# Mutating a minibinder against ribosomal protein uL24

The target is the bacterial large ribosomal subunit protein uL24.

Target sequence: MPAPERRTRNSKFGTRNSTMNKLHVKEGDRVRVTAGNSKGEEGKILKVFRKKERVIVEGVNVRVRHVKPNQTHRQGARLEQEQPIHVSNVMPLDSDGEPTRVGRKRIENPDTGKGQWVRYAKTTGEELD

Starting binder: QYYPNDEELFYYLIRNLQLYPRYYFYYKMLDDEDGEEGRELKRKYERYYREFERLYREYQRRQ

Here is the predicted structure of the unmutated complex.
Amino acid sequence: MPAPERRTRNSKFGTRNSTMNKLHVKEGDRVRVTAGNSKGEEGKILKVFRKKERVIVEGVNVRVRHVKPNQTHRQGARLEQEQPIHVSNVMPLDSDGEPTRVGRKRIENPDTGKGQWVRYAKTTGEELD
Amino acid sequence: QYYPNDEELFYYLIRNLQLYPRYYFYYKMLDDEDGEEGRELKRKYERYYREFERLYREYQRRQ
Repeated sequence: MPAPERRTRNSKFGTRNSTMNKLHVKEGDRVRVTAGNSKGEEGKILKVFRKKERVIVEGVNVRVRHVKPNQTHRQGARLEQEQPIHVSNVMPLDSDGEPTRVGRKRIENPDTGKGQWVRYAKTTGEELD
Repeated sequence: QYYPNDEELFYYLIRNLQLYPRYYFYYKMLDDEDGEEGRELKRKYERYYREFERLYREYQRRQ
């Protein structure tokens, strides 16, 4: 009796051409968490996972574990790892330190003379890029 | 790399112990392991892990 032919369905949802998912935040942005268990906390975005629409924010949503690096020294090391937060739960901060929605505008790149899109804070009108 | 005393060596050992799990975590979170970003994260993870192993062996040798 032949064994059933089974492939685990690899359901990577492919990125669409617009799958550079329009994210309002980038690595390096200072953001405030606006919802969830970490609401009110602020930090710098360390990593963006665009397909998952999640970010790692420094010092926010931290999981801690202890490890012992050797047997002759019983005091362990404290390992910290920020857990991802969905992008809908963060807002970048404007120059006044207030959470802001992001707009986009076209400016001329002074090095190339060509236009490029930049983000700006809707609260202040100032560029975020 | 020369570390003149056990306290300094231990400091770098712990620092590397914190770094390689971070990059491994980022690597596992990335959904496109075959992409250039995934390869870069994997290279960072492996580099810090090798440095941790080297430091750990040196620390053990001094005990």

Every structure and binding effect described here is a computational prediction, not a measurement.

## 1. L17P

L17P — predicted call: far worse than the starting design. Binder L17 sits in helix 1, where it only grazes target A77 and L79. With proline there, the binder has no reliable placement on the target. Proline lacks the amide hydrogen that helical hydrogen bonding needs, so a distorted helix may matter more than the loss of those light contacts. The starting design remains the incumbent.

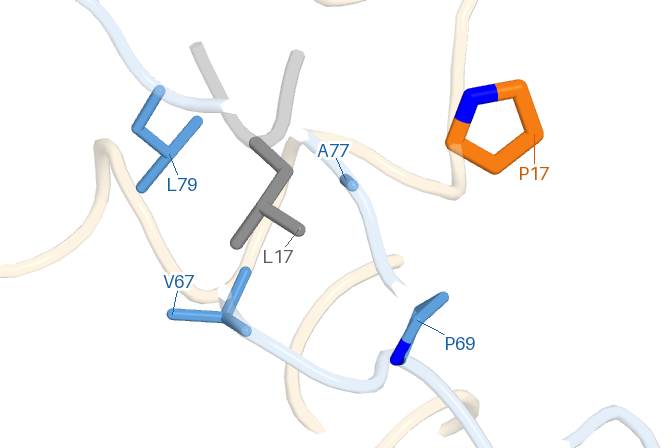
L17P beside target V67, P69, A77 and L79, with the old side chain in gray, the new one in orange and target residues in blue. In every panel, a dashed line is a polar contact in that particular model; the description keeps to bonds found in a majority of the models.

## 2. L30F+Y56P

The L30F+Y56P pair is predicted to reduce affinity for the target sharply. In the incumbent, L30 in the binder's loop brushes target F49, and Y56 in helix 2 brushes target Q71. The mutant cannot be positioned with confidence. A proline inside a helix is the obvious suspect, but the bulkier ring at position 30 could also contribute. Neither mutation is kept.

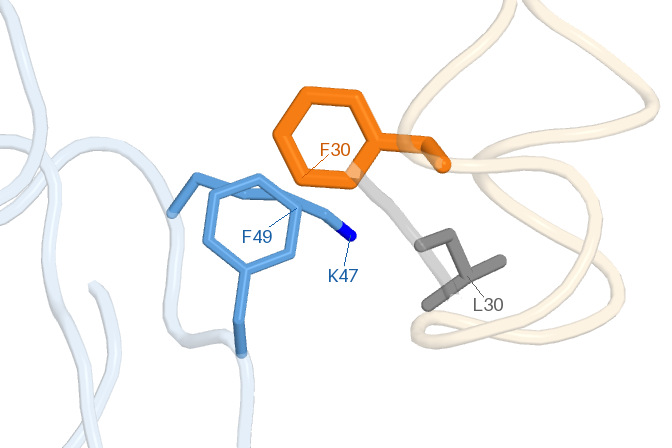
The L30F mutation, with target K47 and F49.

## 3. D32E

With D32E, the binder is expected to bind the target much less readily. Binder D32, in the loop, forms a salt bridge with target K51. Glutamate keeps the charge and adds just a methylene, yet no convincing complex emerges. Perhaps the loop depends on aspartate's shorter reach, though the contacts do not explain so large a loss. D32 stays.

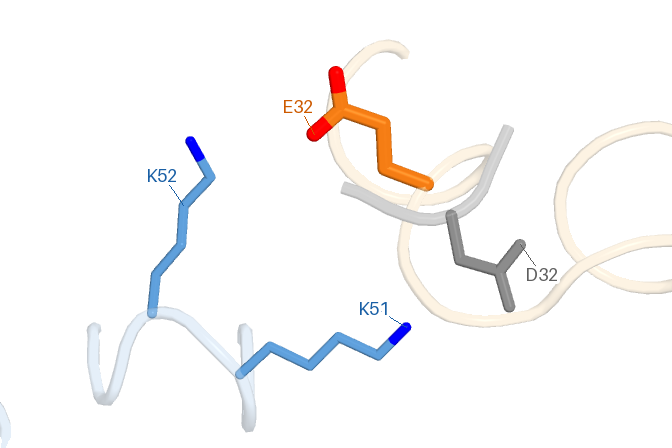
D32E next to target K51 and K52.

## 4. Q18N+Y56F

Q18N+Y56F — computed call: far worse. Binder Q18, in helix 1, hydrogen-bonds to the backbone of target R78 and rests against target L79. Asparagine offers the same amide on a shorter stalk and may fall short of that backbone. Y56F removes the hydroxyl from a binder residue that only skims target Q71. The mutant's binding mode is uncertain, so blame cannot be assigned, and the incumbent stands.

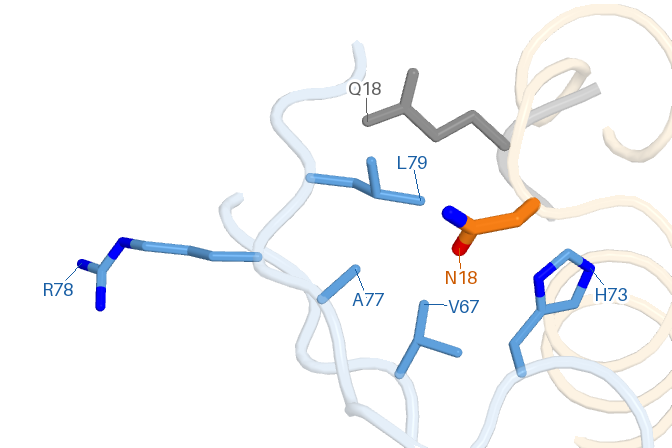
Q18N among target V67, H73, A77, R78 and L79.

## 5. L17I

The L17I substitution greatly reduces modelled affinity for the target. Leucine's glancing contacts with target A77 and L79 give way to a complex with no dependable arrangement. Isoleucine is just as hydrophobic, but it branches next to the backbone and suits helices less well. Together with L17P, this suggests that binder position 17 is sensitive to local helix geometry. Leucine is retained.

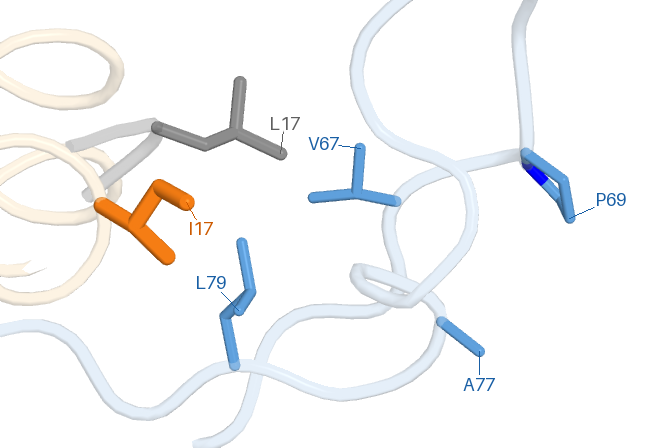
L17I facing target V67, P69, A77 and L79.

## 6. Y26W+Q60M

Given Y26W+Q60M, the binder is predicted to bind the target more readily. Binder Y26, in helix 1, lies against target K47, F49 and I56. Tryptophan keeps these partners and reaches target L46 too. Its broad indole seems well suited to a patch made of hydrophobic side chains and a lysine's aliphatic stem.

In helix 2, binder Q60 has no stable partner, and M60 only brushes target N70. Elsewhere, the backbone of binder P21 gains a hydrogen bond to target Q81, and binder D31 settles against target K51. Tryptophan is the likelier contributor, but the pair does not prove it. Both mutations enter the new incumbent.

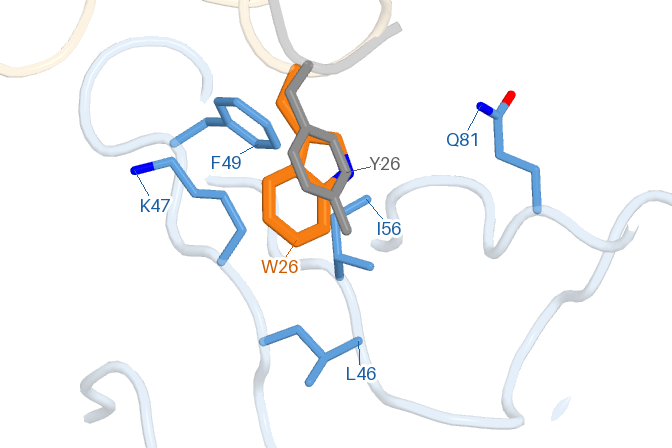
Y26W with target L46, K47, F49, I56 and Q81.

## 7. F10L+Y56D

F10L+Y56D — predicted call: far worse. In this incumbent, binder F10 in helix 1 lightly touches target Q75, while binder Y56 now leans on target P69. The mutant has no trustworthy docking arrangement. Aromatic rings sit well against proline, whereas aspartate offers little nonpolar surface and is a weak helix former. That may explain the drop, but so may losing the ring at position 10. Both mutations are discarded.

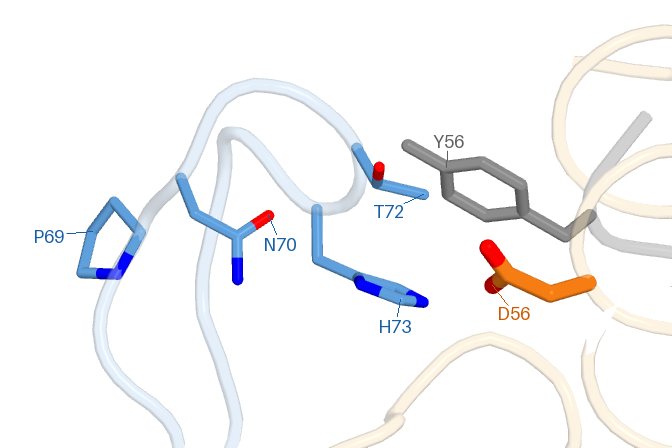
Y56D near target P69, N70, T72 and H73.

## 8. F25L+Y59K

The F25L+Y59K combination strongly reduces computed affinity. Binder F25, in helix 1, rests on target P84, and binder Y59, in helix 2, has no persistent contact with the target. Once both rings are gone, the binder's position is unresolved. Lost packing against the proline is one possibility, and an effect of lysine on the binder itself is another. The incumbent is unchanged.

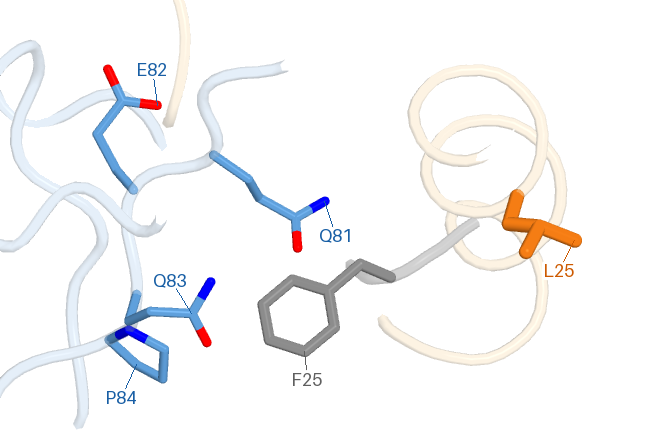
F25L alongside target Q81, E82, Q83 and P84.

## 9. W26Y+L30E

Carrying W26Y+L30E, the binder is expected to bind far less readily. Binder W26 covers target L46, K47, F49 and I56, and binder L30 now sits against target F49 as well. No well-defined complex remains in the mutant. Tyrosine at position 26 supports a bound model in the starting design, so placing a carboxylate beside the target's phenyl ring plausibly adds to any cost of the reversion. The incumbent keeps W26 and L30.

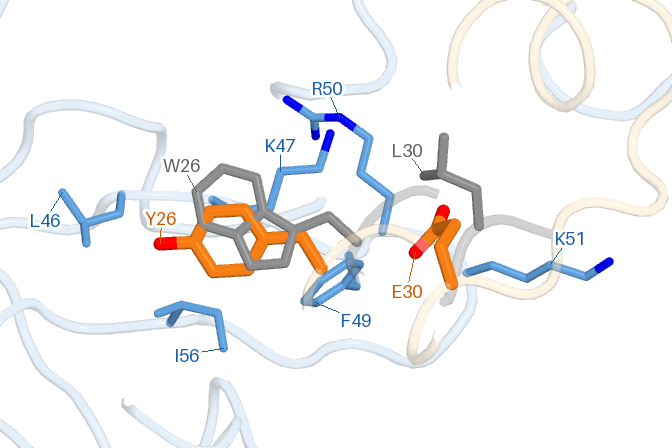
W26Y+L30E with target L46, K47, F49, R50, K51 and I56.

## 10. D31K

D31K — modelled call: worse. Binder D31, in the loop, lies against target K51 and forms a salt bridge with target K52. Lysine gives up both interactions and merely grazes target K52. With target R50, K51 and K52 in a row, this surface is strongly basic, so the charge reversal probably trades attraction for repulsion. D31 stays.

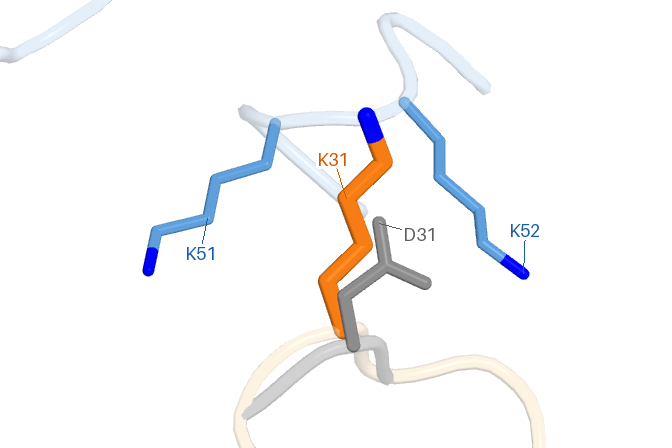
D31K beside target K51 and K52.

## 11. L30Y

The L30Y substitution is predicted to reduce affinity for the target. Tyrosine contacts target F49 just as leucine does, and binder L41 even gains a contact with target K47, so the contacts alone do not account for the decline. A large ring may fit poorly in this loop, which would also agree with the L30F pair. The mutation is dropped.

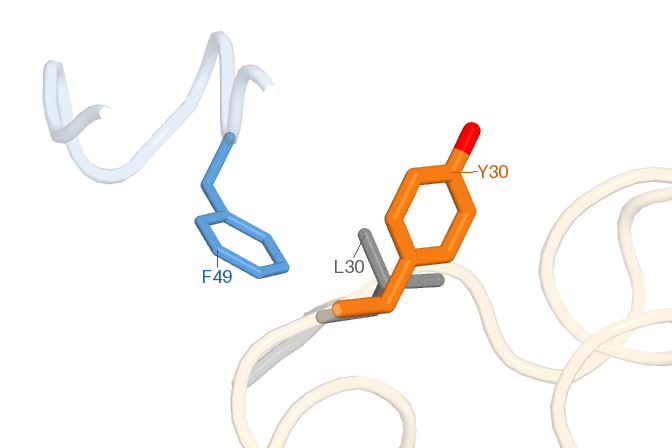
L30Y next to target F49.

## 12. F25L+L30A

With F25L+L30A, the modelled binder now binds the target more readily. Binder position 25 changes partners, from target P84 to target Q81, and the small A30 only skims target F49 and K52. Other contacts adjust too: binder F10 gains packing against target Q75, binder M29 meets target R54, and binder D31 hydrogen-bonds to the backbone of target R50. Binder Q18 loses its hydrogen bond to the backbone of target R78.

Trimming these side chains may let their neighbors seat better. F25L also appears in the much poorer mutant 8, so its companion mutation matters, and neither change here earns sole credit. Both pass into the new incumbent.

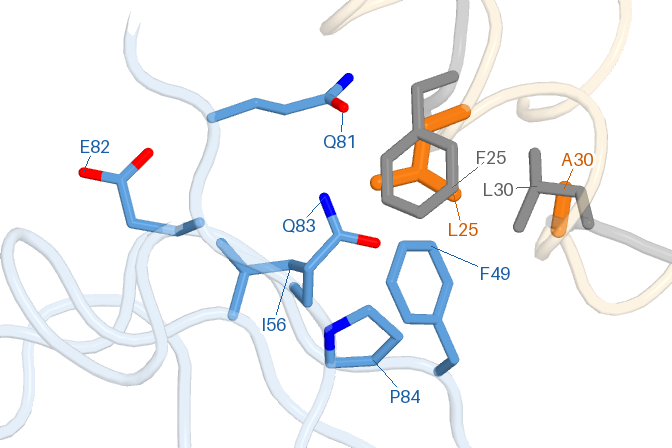
F25L+L30A with target F49, I56, Q81, E82, Q83 and P84.

## 13. F10Y+E37N

F10Y+E37N — predicted call: far worse. Binder F10 is now nestled among target P69, H73 and Q75. Binder E37, in helix 2, forms a salt bridge with target K47, though it also lies near the like-charged target E27. The mutant finds no credible bound position. Asparagine would relieve that repulsion but cannot make the salt bridge, and tyrosine's hydroxyl may crowd the target loop. Either could be responsible, and neither is kept.

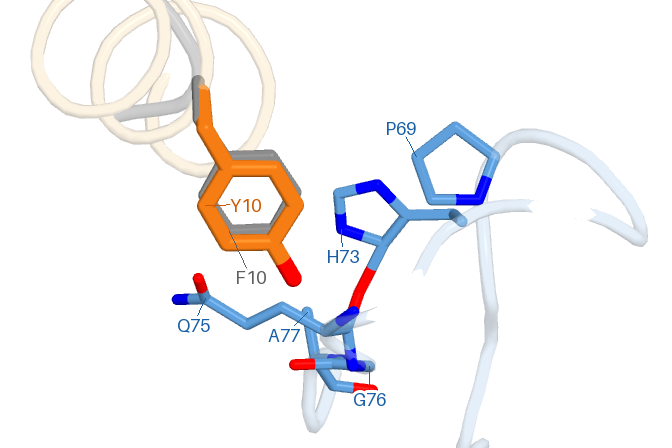
F10Y among target P69, H73, Q75, G76 and A77.

## 14. M29S

The M29S substitution severely reduces predicted affinity. Binder M29, at the end of helix 1, stretches across target F49, K52, R54 and P84. Serine keeps the backbone hydrogen bond to target K52 but packs only against target F49.

The backbones of binder K28 and A30 gain hydrogen bonds to target K52, and binder L25 reaches target P84, yet these do not make up the difference. Methionine's long, flexible, nonpolar side chain apparently fills space that serine cannot. M29 stays.

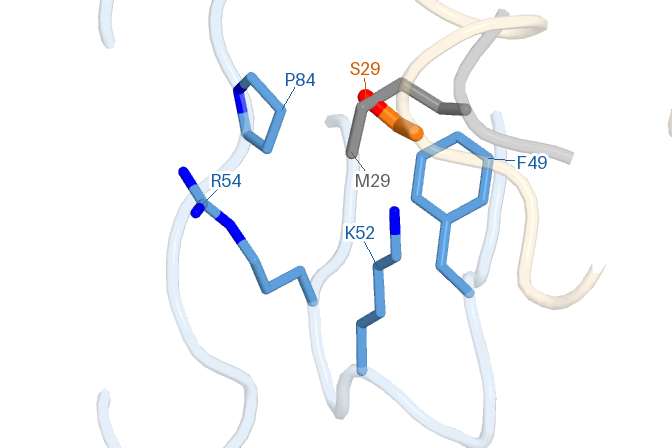
M29S with target F49, K52, R54 and P84.

## 15. A30G

After A30G, the binder is computed to bind much less readily. Alanine lightly touches target F49 and K52, and glycine keeps only the former. The binder also shifts on the target, and its distant F10 loses its packing against target P69 and Q75. Glycine's backbone freedom may loosen the loop that links the helices. Read alongside L30Y, this suggests that position 30 does best with a small side chain, though it still needs one. The incumbent keeps alanine.

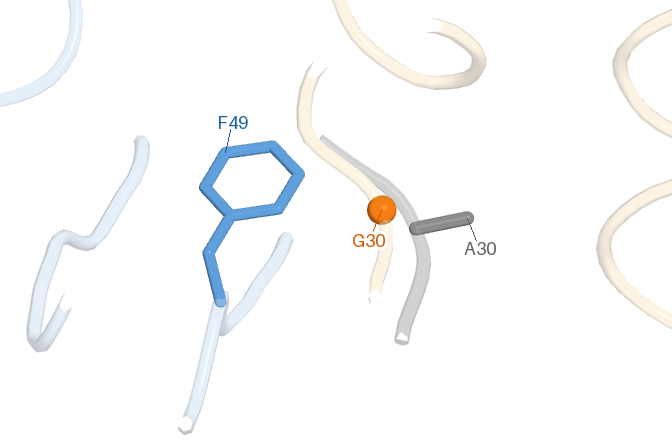
A30G beside target F49.

## 16. P21L

P21L — computed call: better. Binder position 21 lies within helix 1, and its backbone hydrogen-bonds to target Q81 with either residue. The contact changes are all elsewhere. Binder F10 exchanges target Q75 for G76 and A77, and binder Y56 gains a hydrogen bond to the backbone of target P69. A reasonable inference is that replacing proline makes the helix more regular and improves how distant side chains meet the target. This mutant becomes the incumbent.

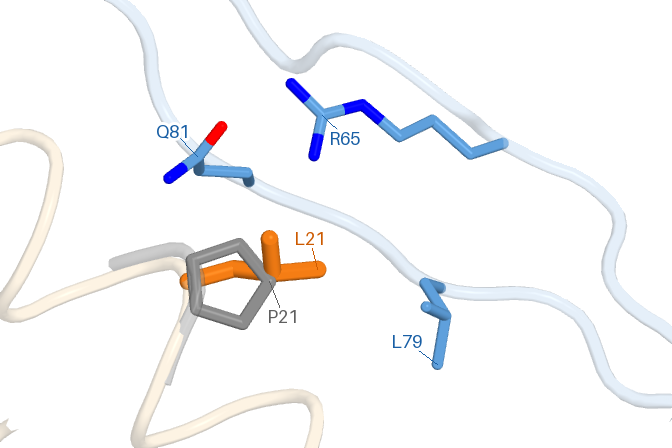
P21L near target R65, L79 and Q81.

## 17. W26F+E37Y

The W26F+E37Y pair is expected to reduce affinity substantially. Binder F26 still lies against target K47, F49 and I56, but no longer reaches target L46. At binder position 37, the salt bridge to target K47 becomes a hydrogen bond from neutral tyrosine. Reduced hydrophobic coverage and lost charge pairing are both plausible costs, and this mutant cannot separate them. W26 and E37 remain.

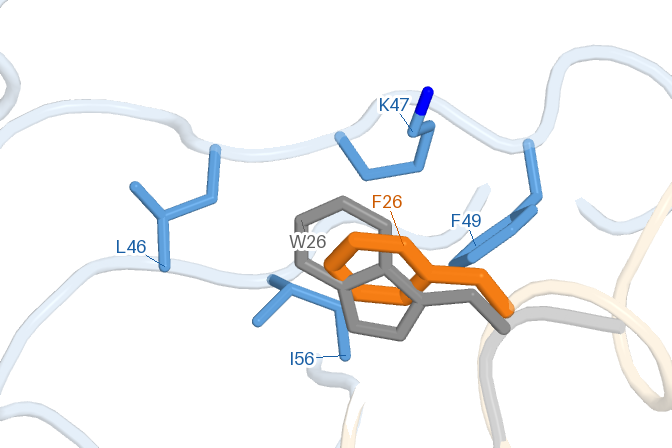
W26F with target L46, K47, F49 and I56.

## 18. Y56R+Y59H

With Y56R+Y59H, the binder is predicted to bind the target about as before. In the incumbent, binder Y56 rests on target P69 and hydrogen-bonds to its backbone, while binder Y59 both contacts and hydrogen-bonds to target H73. In the mutant, R56 has no lasting partner and H59 only brushes target N70 and H73.

These helix 2 contacts therefore look dispensable in this background, which cautions against blaming the earlier position 56 pairs on lost tyrosine contacts alone. The incumbent is retained.

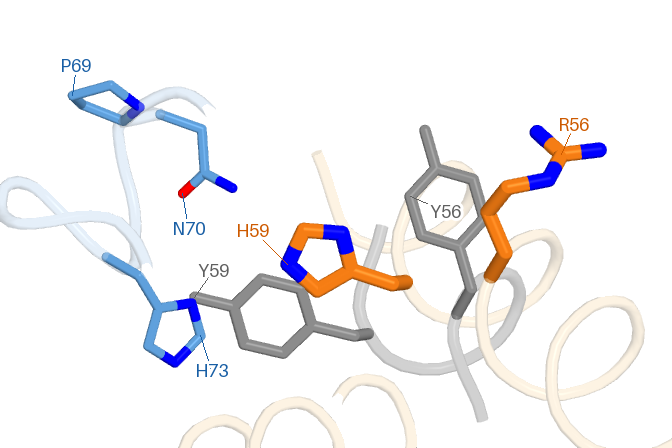
Y56R+Y59H beside target P69, N70 and H73.

## The final design and what the target wants

The best design overall is P21L+F25L+Y26W+L30A+Q60M. It is predicted to bind far better than the starting design, and its interface is modelled with confidence.

Final binder: QYYPNDEELFYYLIRNLQLYLRYYLWYKMADDEDGEEGRELKRKYERYYREFERLYREYMRRQ

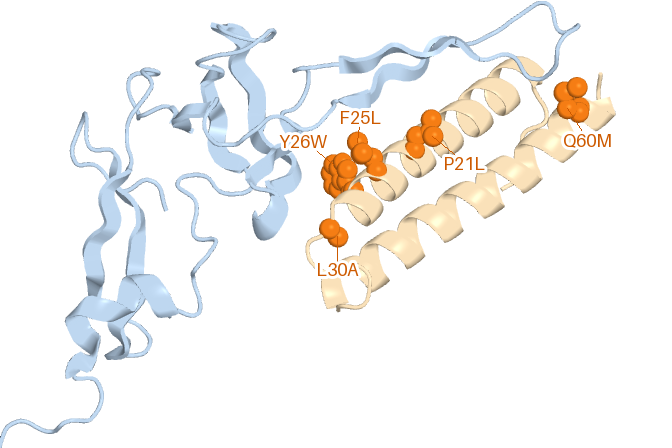
The whole final complex, with the target in pale blue, the binder in pale orange and the side chains that differ from the start as orange spheres.

The predictions favor a hydrophobic anchor around target F49. It consists of a large aromatic at binder position 26, where tryptophan spans target L46, K47, F49 and I56, and a long nonpolar side chain at 29, where methionine also reaches target K52, R54 and P84. Around this anchor they favor acidic binder residues: D31 against target R50 and K51, and E37 paired with target K47, although E37 is only ever mutated in pairs. Aspartate also fares better than glutamate at binder position 32 in the starting background.

Along helix 1, the favored binder lays F10, I14, L17 and Q18 against target P69, G76, A77 and L79, and pairs its R22 with target E82. Leucine is preferred at binder positions 17 and 21, as is leucine at 25 when combined with alanine at 30. The binder's tyrosines at 56 and 59 appear more negotiable.

The predictions argue against proline at binder positions 17 and 21, isoleucine at 17, a short polar residue at 29, either glycine or a bulky ring at 30, and a positive charge at 31 facing the target's lysines.